# A minibinder against phosphoserine phosphatase from Sulfitobacter sp.

The target is phosphoserine phosphatase, an enzyme that removes the phosphate group from phosphoserine; the chain used here may be one domain of it. The site combines the target's strands around Y52–T57 and T120–G124, the greasy helix residues beside them (L42, V43, L46, L106, L109), and a second patch running from L138 and H154 through L164, Y166 and A167 to the loop G169–R171.

The binder is a minibinder of 76 residues. Its strand 1 (S2–F6) pairs with both target strands, its helix 1 lies over the second patch, and its strands 3 to 5 reach the loops around that patch. All structures here are computed, and every change in binding is a prediction, not a measurement.

Each variant is built on the best design so far, called the parent. A variant that ranks better becomes the next parent, with all its edits; otherwise the parent stays.

Target sequence: MNGEIDFAAALKSRVALLKDLPEAALKEAATGIRLMPGAAVLVATLRAHGAYVALATGGFSVFVRHLQTRLEFDAVFANELIVDGGRLTGEVREPILTRESKRDALTSLAAKQDIPLGSTLAVGDGANDLPMLETAGLGVAFRAKPVVAKRAVHRIDHCDLTALLYAQGYRAAELSAV

Starting binder sequence: MSIIVFFKNKNIEIGKQVFEEIDEVYKEFPKKNKSDDDRKVRFSLDGRDFLVRYTGDSIELISPDGEYVVLEYPPR

This is the structural model for those sequences.
């Protein structure tokens, strides 16, 4: 049994149960979505200095669109729910992101831009992030559970993500306002 | 959610070197006596000054502006 096929089938089955749910209910739920502490400043500052910044999630784009009202990303990788007449159809747009999708986003975007993996930074907090963190030039686990943090190359446990800017030598005055 | 950053130039080298210094401080300080000056490392990269401090409970990075960040807990 192929784990990728089983994951996609399971996601499709769960989403099918949402058929006819009003999109407004999802948009209301999306208002509760939060970025990791310091992420807005991190992204804004690095983009202002010429970096390309992507957001990757196994979740749905409706939640990312809420975050995008306040913060711009150069690329977004998320699953897409299909809406018709203001209601969910119960379907997910193909292709469905798999367990390795974050690592695949990292490697594919680096290749498209002709950037070595050694010139990439990745940050996440979950066990599903480990393949991506291990592949990036600088992989950092953020406030991760101990089992994840032990496996990560580097970690941040207490401060927010502006620590990555200070590690890059930015001064507080050089950080973008958000 | 995860954030992925792609650098066209070598900006990431400073951060990689900072984390390498943090790792070196962490490896050295469990072996030393309780002198406070043995638990601090100051270094400069690309005209920027850094202070890394091992407190026994944490590894701290302090920027030139005095912003301090707690990166890791020493116990694993």
């Amino acid at each position: 049994m192929n784990g990728e096929i089983d994951f996609a089938a399971a996601l499709k089955s769960r989403v099918a149960l949402l058929k006819d749910l009003p999109e407004a209910a999802l948009k209301e739920a999306a208002t509760g979505i939060r970025l990791m502490p310091g992420a807005a400043v991190l992204v804004a500052t690095l983009r202002a200095h010429g970096a390309y910044v992507a957001l990757a999630t196994g979740g749905f784009s409706v939640f990312v669109r809420h975050l995008q009202t306040r913060l711009e990303f150069d690329a977004v990788f998320a699953n897409e729910l299909i809406v018709d007449g203001g209601r969910l159809t119960g379907e997910v747009r193909e292709p469905i992101l798999t367990r390795e999708s974050k690592r695949d986003a990292l490697t594919s975007l680096a290749a498209k831009q002709d950037i070595p993996l050694g010139s990439t930074l990745a940050v996440g907090d979950g066990a599903n992030d480990l393949p991506m963190l291990e592949t990036a030039g600088l992989g950092v686990a953020f406030r991760a559970k101990p089992v994840v943090a032990k496996r990560a190359v580097h970690r941040i446990d207490h401060c927010d993500l502006t620590a990555l800017l200070y590690a890059q030598g930015y001064r507080a005055a050089e950080l973008s306002a958000v | 959610m995860s954030i992925i950053v792609f650098f066209k130039n070598k900006n990431i080298e400073i951060g990689k070197q900072v984390f390498e210094e943090i790792d070196e401080v962490y490896k050295e300080f469990p072996k030393k006596n309780k002198s406070d000056d043995d638990r601090k490392v100051r270094f400069s990269l690309d005209g920027r000054d850094f202070l890394v401090r091992y407190t026994g409970d944490s590894i701290e990075l302090i920027s030139p502006d005095g912003e301090y960040v707690v990166l890791e807990y020493p116990p694993r």

1. The first parent is the starting design. What does F50Y/L61K do to it? Predicted affinity is lower, and the parent stays. In the parent, F50 on strand 3 rests against the target's G169, and L61 on strand 4 covers A167. Y50 only grazes Y166, A167 and G169, while K61 finds no steady partner. Nearby, S63 loses Y166, and D65 loses R171 and A172. A charged lysine is probably a poor substitute for a greasy leucine over an alanine, though the two edits are not separated.

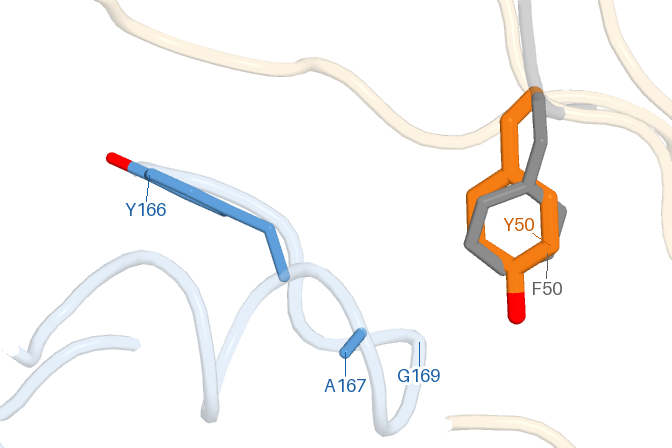
Close-up of F50Y with the target's Y166, A167 and G169; the old side chain is gray, the new one orange and the target's residues blue. Throughout, dashed lines are the polar contacts of just the one model drawn; the description keeps to bonds found in a majority of the models.

2. Does S2H/I3L/Y73L improve the same parent? It is a far poorer predicted binder, so nothing is carried forward. In the parent, S2 hydrogen-bonds to the target's K102 and D129, I3 fills a pocket lined by M36, A39, V43 and V123, and Y73 on strand 5 sits on H158. The variant cannot be placed on the target with any confidence, so its contacts explain nothing. One possibility is that histidine is too bulky where the small serine sits.

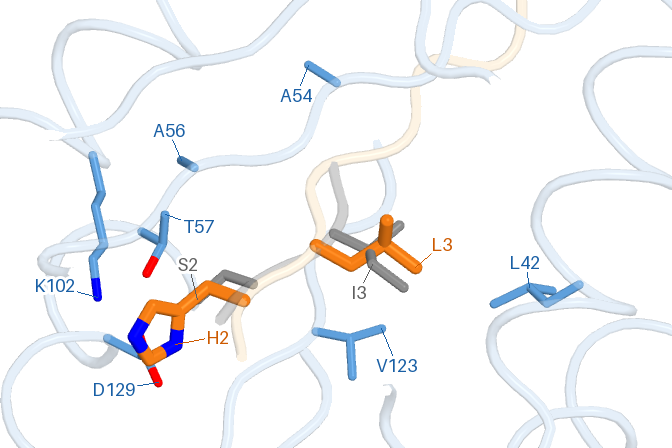
Close-up of S2H and I3L with the target's L42, A54, A56, T57, K102, V123 and D129.

3. How does I14L/F19Y/E67G compare with the parent? It underperforms in silico, and the parent is kept. On helix 1, L14 still meets the target's Q168, and Y19 holds all of F19's neighbors: L138, H154, L164 and A167. On strand 5, G67 merely brushes Y166, which E67 had covered. K16 also loses its hydrogen bond to the backbone of G118, while E72 gains one to H158. Glycine has no side chain to lay over Y166, which may account for part of the drop.

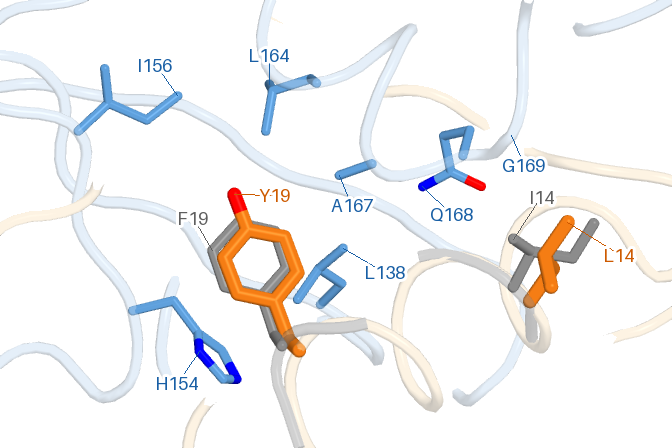
Close-up of F19Y and I14L with the target's L138, H154, I156, L164, A167, Q168 and G169.

4. What follows from F19L/S63N/L71K? By the score the variant is inferior, and the parent remains. L19 keeps the target's L138 and H154 but lets go of L164 and A167. N63 loses Y166. K71 gives up both I156 and the backbone pairing with D157, and now just skims C159. Leucine is smaller than phenylalanine, so it probably covers less of the patch under helix 1; how much each edit costs cannot be told.

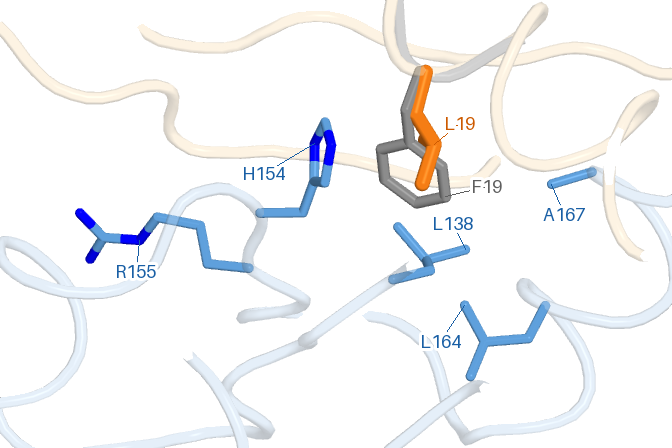
Close-up of F19L with the target's L138, H154, R155, L164 and A167.

5. Is V18L/L71F a gain or a loss? Predicted affinity is lower, so the parent stands. L18 on helix 1 keeps V18's contact with the target's A167. On strand 5, F71 trades I156 and the backbone pairing with D157 for C159 and A163, and its neighbor E72 moves from R155 to H158. The larger phenylalanine may not fit where the leucine sat.

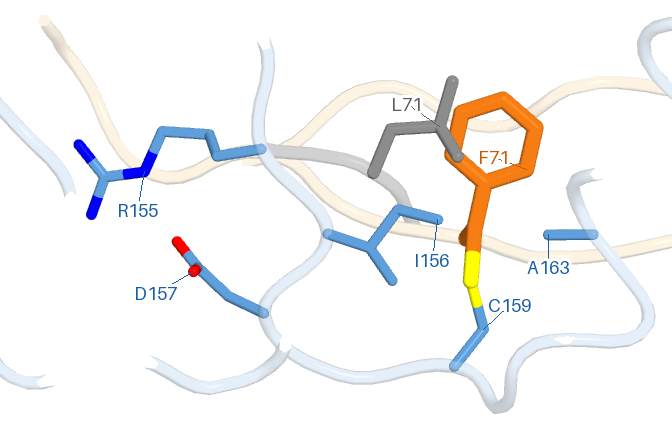
Close-up of L71F with the target's R155, I156, D157, C159 and A163.

6. Can the helix take I14L/F19V? The variant is a poorer predicted binder than the parent, which stays in place. V19 leaves the target's L138, H154, L164 and A167 and touches only I156, while L14's hold on Q168 weakens to a graze. Around them, K16 loses the backbone of G118 and I12 slides from T120 and L121 toward G137 and Q168, although G15 gains a backbone pairing with A167. Valine is probably too small to fill the space F19 occupies.

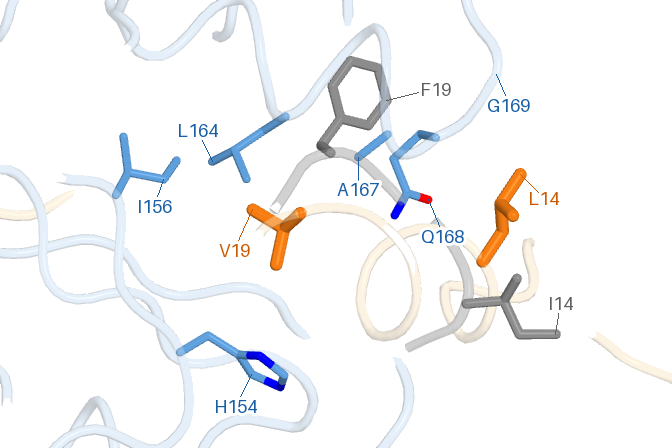
Close-up of F19V and I14L with the target's H154, I156, L164, A167, Q168 and G169, the old binder laid onto the new pose.

7. What if strand 1 and the helix change together, as I4F/V5Y/F19I? The result is far lower predicted affinity, and the parent is retained. The whole binder shifts. F4 loses the target's L106 and M132 and the backbone pairing with A54; Y5 keeps its pairing with L121 but loses L46 and V53. I19 still reaches H154, L164 and A167 and adds I156 and A163. The two bulky aromatics may crowd strand 1, but F19I changes at the same time.

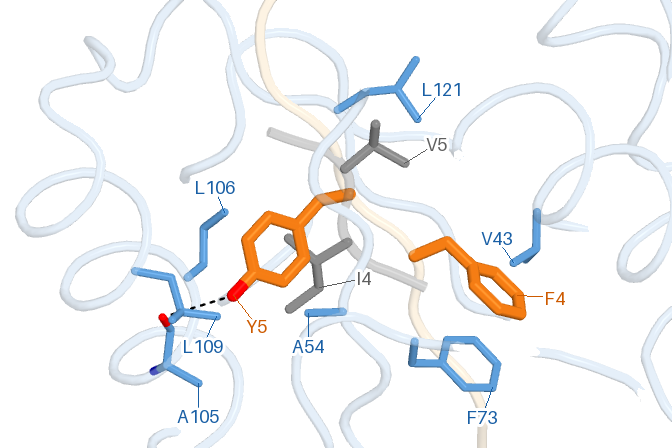
Close-up of I4F and V5Y with the target's V43, A54, F73, A105, L106, L109 and L121.

8. Does D23N/F50I help or hurt? It outperforms the parent in silico and becomes the new parent, so N23 and I50 are carried forward. D23 on helix 1 had only skimmed the target's H154; N23 hydrogen-bonds to H154 and to the backbone of V153. I50 keeps F50's contact with G169. L61 gains Y166, while V69 loses C159 and A163. Asparagine is polar without aspartate's negative charge, which may suit this spot better, though the share due to I50 is unknown.

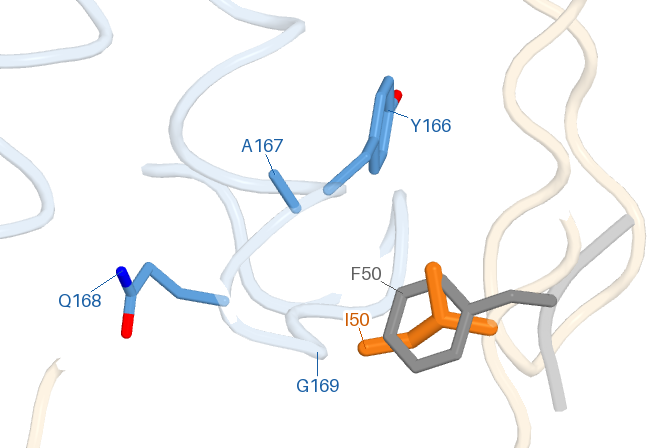
Close-up of F50I with the target's Y166, A167, Q168 and G169.

9. With N23 and I50 in place, what does F6I/I50A/D65E do? This variant is far inferior by the score, and the parent is unchanged. I6 keeps its backbone pairing with the target's Y52 but loses L106 and L109, meeting Q113 and I115 instead. A50 reaches nothing steadily. E65 forms a salt bridge with R171, yet the variant still falls. Smaller side chains at 6 and 50 probably leave greasy surface less well covered.

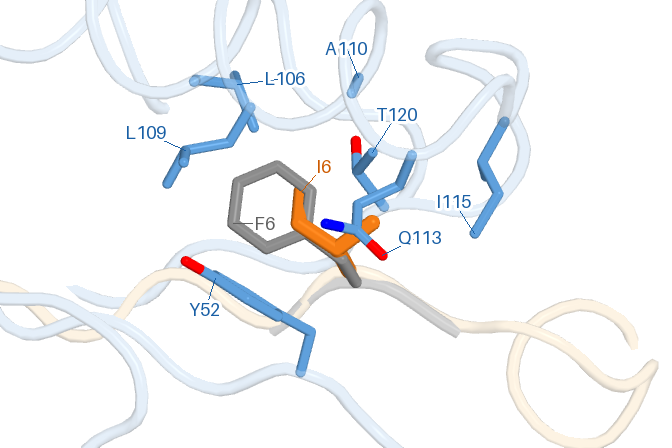
Close-up of F6I with the target's Y52, L106, L109, A110, Q113, I115 and T120.

10. V5S/N11R takes a greasy residue off strand 1 and puts a charged one on helix 1; how does it rank? It is a better predicted binder, and S5 and R11 join the parent. S5 gives up V5's contacts with the target's L46, V53 and L121 but keeps the backbone pairing with L121. R11 settles against Q168 and Y170, where N11 had only grazed Q168. F7 also gains A51 and T120. The longer arginine probably reaches more of the target; whether S5 helps or is merely tolerated is unclear.

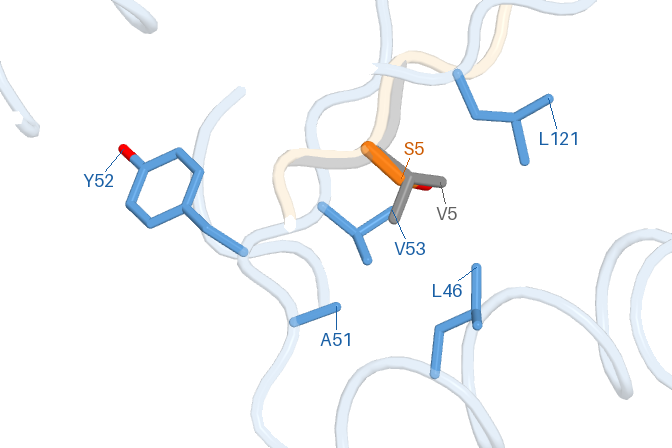
Close-up of V5S with the target's L46, A51, Y52, V53 and L121.

11. What does K8R/G15A/P74Y add to that parent? Predicted affinity is higher, and all three edits are kept. R8 retains the target's I115 and adds a hydrogen bond to the backbone of Q113. A15 now rests on A167 and Q168 and pairs with A167 through its backbone. Neither P74 nor Y74 has a steady contact. R11, unchanged, gains hydrogen bonds to the backbones of Q168 and G169. Alanine's small methyl group may add contact without crowding, but R8 could matter as much.

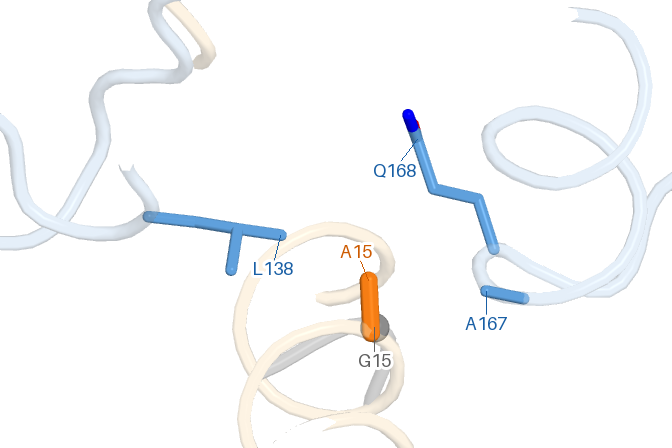
Close-up of G15A with the target's L138, A167 and Q168.

12. Both edits in D38K/P64V fall in binder loops; what is their effect? The variant is a far poorer predicted binder, and the parent holds. Residue 38 has no steady contact before or after. P64 lies against the target's G169, Y170 and R171, whereas V64 turns to Y166. R48 loses its salt bridge with E174, and I50 loses G169; new salt bridges from R11 to E174 and from D65 to R171 do not make up for this. Proline is more rigid than valine, which may help hold this loop in place.

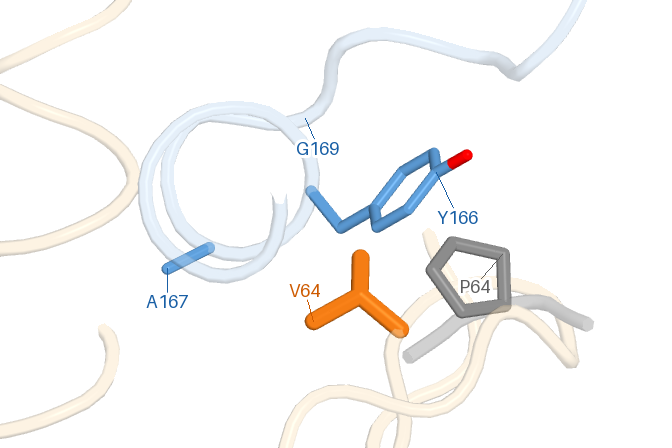
Close-up of P64V with the target's Y166, A167 and G169, the old binder laid onto the new pose.

13. How well does the parent tolerate M1G/F19Y/R48L? Badly: predicted affinity is far lower, and none of the edits is kept. G1 only brushes the surface where M1 covers the target's L55, T57 and L67. Y19 keeps F19's contacts and adds a backbone hydrogen bond to H154. L48 loses both the hydrogen bond to the backbone of G169 and the salt bridge with E174. An uncharged leucine cannot pair with that glutamate, a likely part of the loss.

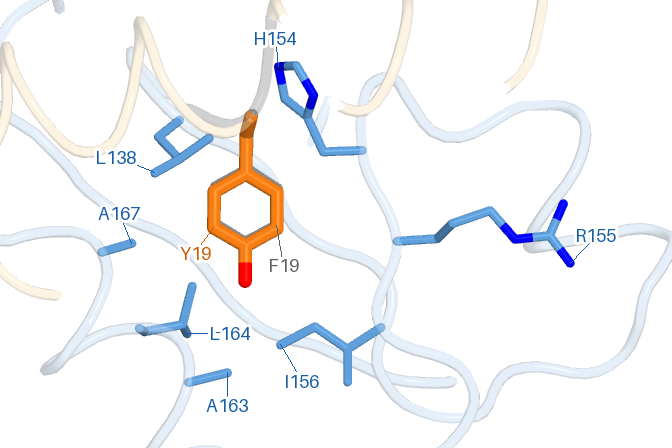
Close-up of F19Y with the target's L138, H154, R155, I156, A163, L164 and A167.

14. Does F7Y/Y73S move the prediction at all? Hardly: the variant scores about the same as the parent, which stays. Y7 keeps the backbone pairing with the target's S119 and most of F7's greasy contacts, loses T120 and gains a hydrogen bond to Q168. S73 only skims H158, which Y73 had covered. R11 loses the backbone of G169, and N23 that of V153. The polar gain at Y7 may offset these losses.

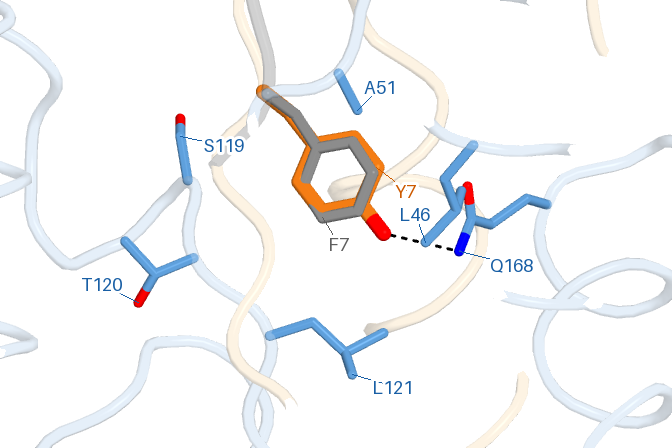
Close-up of F7Y with the target's L46, A51, S119, T120, L121 and Q168.

15. What does E21K/I50F do? It underperforms the parent in silico, and I50 remains. Residue 21 has no steady contact in either form. F50 keeps the target's G169 but loses A167, and R48 loses its hydrogen bond to the backbone of G169. I12 regains T120 and L121, without rescuing the variant. Phenylalanine's bulk may suit the small A167 and G169 less well than isoleucine does.

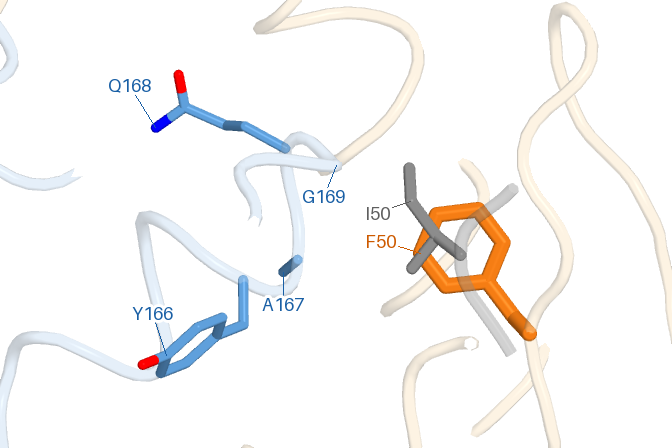
Close-up of I50F with the target's Y166, A167, Q168 and G169.

16. And if I50F comes with L51A instead? The variant is far inferior by the score, and the parent stays. F50 again keeps the target's G169 and loses A167. Residue 51 touches nothing on the target before or after, yet A15 loses its backbone pairing with A167, and R48 its salt bridge with E174. L51 may help hold the binder's own fold, but the contacts cannot show this.

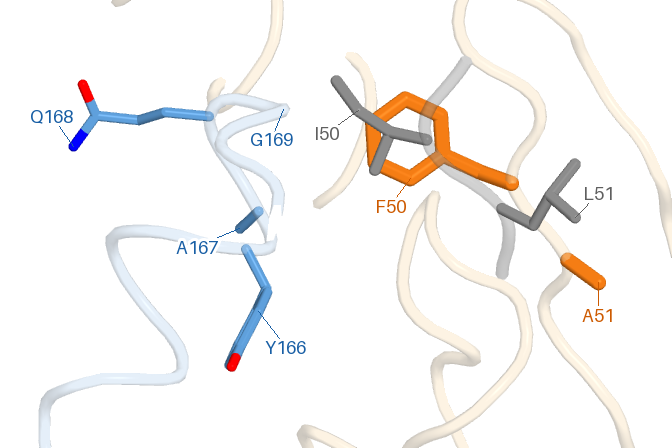
Close-up of I50F and L51A with the target's Y166, A167, Q168 and G169.

17. What becomes of the parent under F6M/R11I/L71M? Predicted affinity is far lower, and the parent is kept. F6 is wedged among the target's Y52, L106, L109, A110 and T120, R11 hydrogen-bonds to the backbones of Q168 and G169, and L71 makes only glancing contacts. The variant has no trustworthy placement, so no new contacts can be read. Isoleucine cannot replace arginine's polar bonds, which may be one part of the fall.

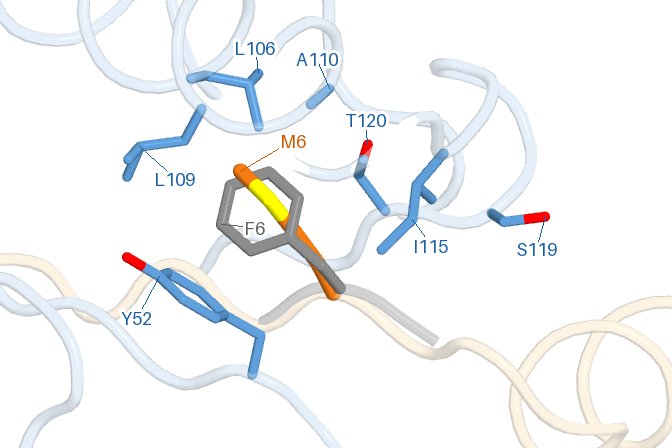
Close-up of F6M with the target's Y52, L106, L109, A110, I115, S119 and T120.

18. F7Y returns, now as F7Y/V70P; how does it fare? It is a poorer predicted binder, and the parent is unchanged. Y7 again gains a hydrogen bond to the target's Q168, but loses A51 and T120. P70 grazes H158 and C159 just as V70 did. Elsewhere, A15 loses its backbone pairing with A167, and R11 the backbone of G169. Proline often disturbs a strand, so V70P may weaken strand 5, though the contacts do not prove it.

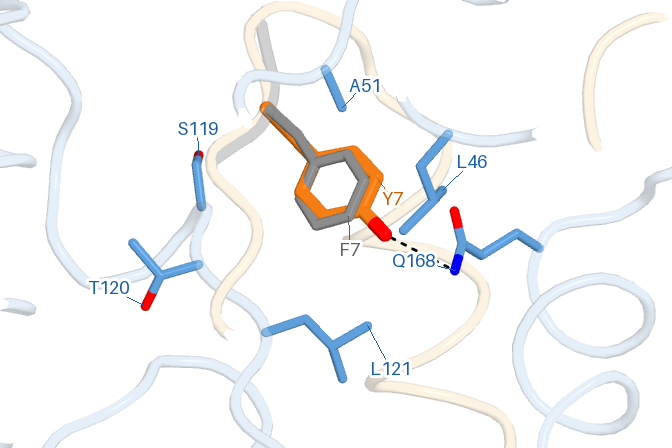
Close-up of F7Y with the target's L46, A51, S119, T120, L121 and Q168.

The best design overall is the K8R/G15A/P74Y variant, which also carries D23N, F50I, V5S and N11R. It is predicted to bind far better than the starting design.

Final binder sequence: MSIISFFRNKRIEIAKQVFEEINEVYKEFPKKNKSDDDRKVRFSLDGRDILVRYTGDSIELISPDGEYVVLEYYPR

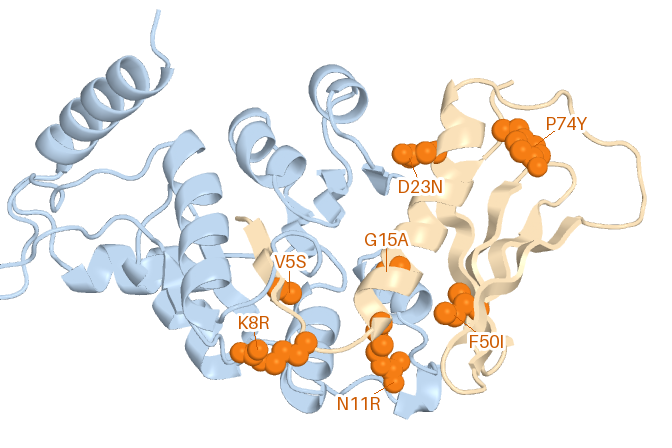
The whole final complex, with the target pale blue, the binder pale orange, and the side chains that differ from the start shown as orange spheres.

What does this target want from a binder? The predictions favor a first strand that pairs with both target strands and carries greasy side chains at I3, I4 and F6. F6 sits among L106, L109 and A110, and both smaller replacements came in variants that fell far. Position 5 is more forgiving: serine appears in a better design because, or perhaps although, it gives up greasy contact.

On the helix, F19 covers L138, H154, I156, L164 and A167. Leucine, valine, isoleucine and tyrosine there all came in losing variants, always with other edits, so a large aromatic without a hydroxyl is the safest choice rather than a proven need. Beside it, a small alanine at 15 and a neutral, polar asparagine at 23 look favorable.

Around the loop G169–R171, the predictions favor long, positively charged side chains: R11 for the backbones of Q168 and G169, and R48 for G169 and the negative E174. A medium-sized, greasy isoleucine at 50 ranks above alanine, phenylalanine and tyrosine, though no variant tests it alone. P64 and L61 are best left as they are.

What should be avoided? Lysine at 61 or 71, glycine at 1 or 67, and proline at 70 all appear in losing variants, though none was tried alone. Extra salt bridges are no guarantee either, since variants that gained them still fell. Finally, a residue without target contacts is not necessarily free to change: L51A came with a large predicted loss that the interface does not explain.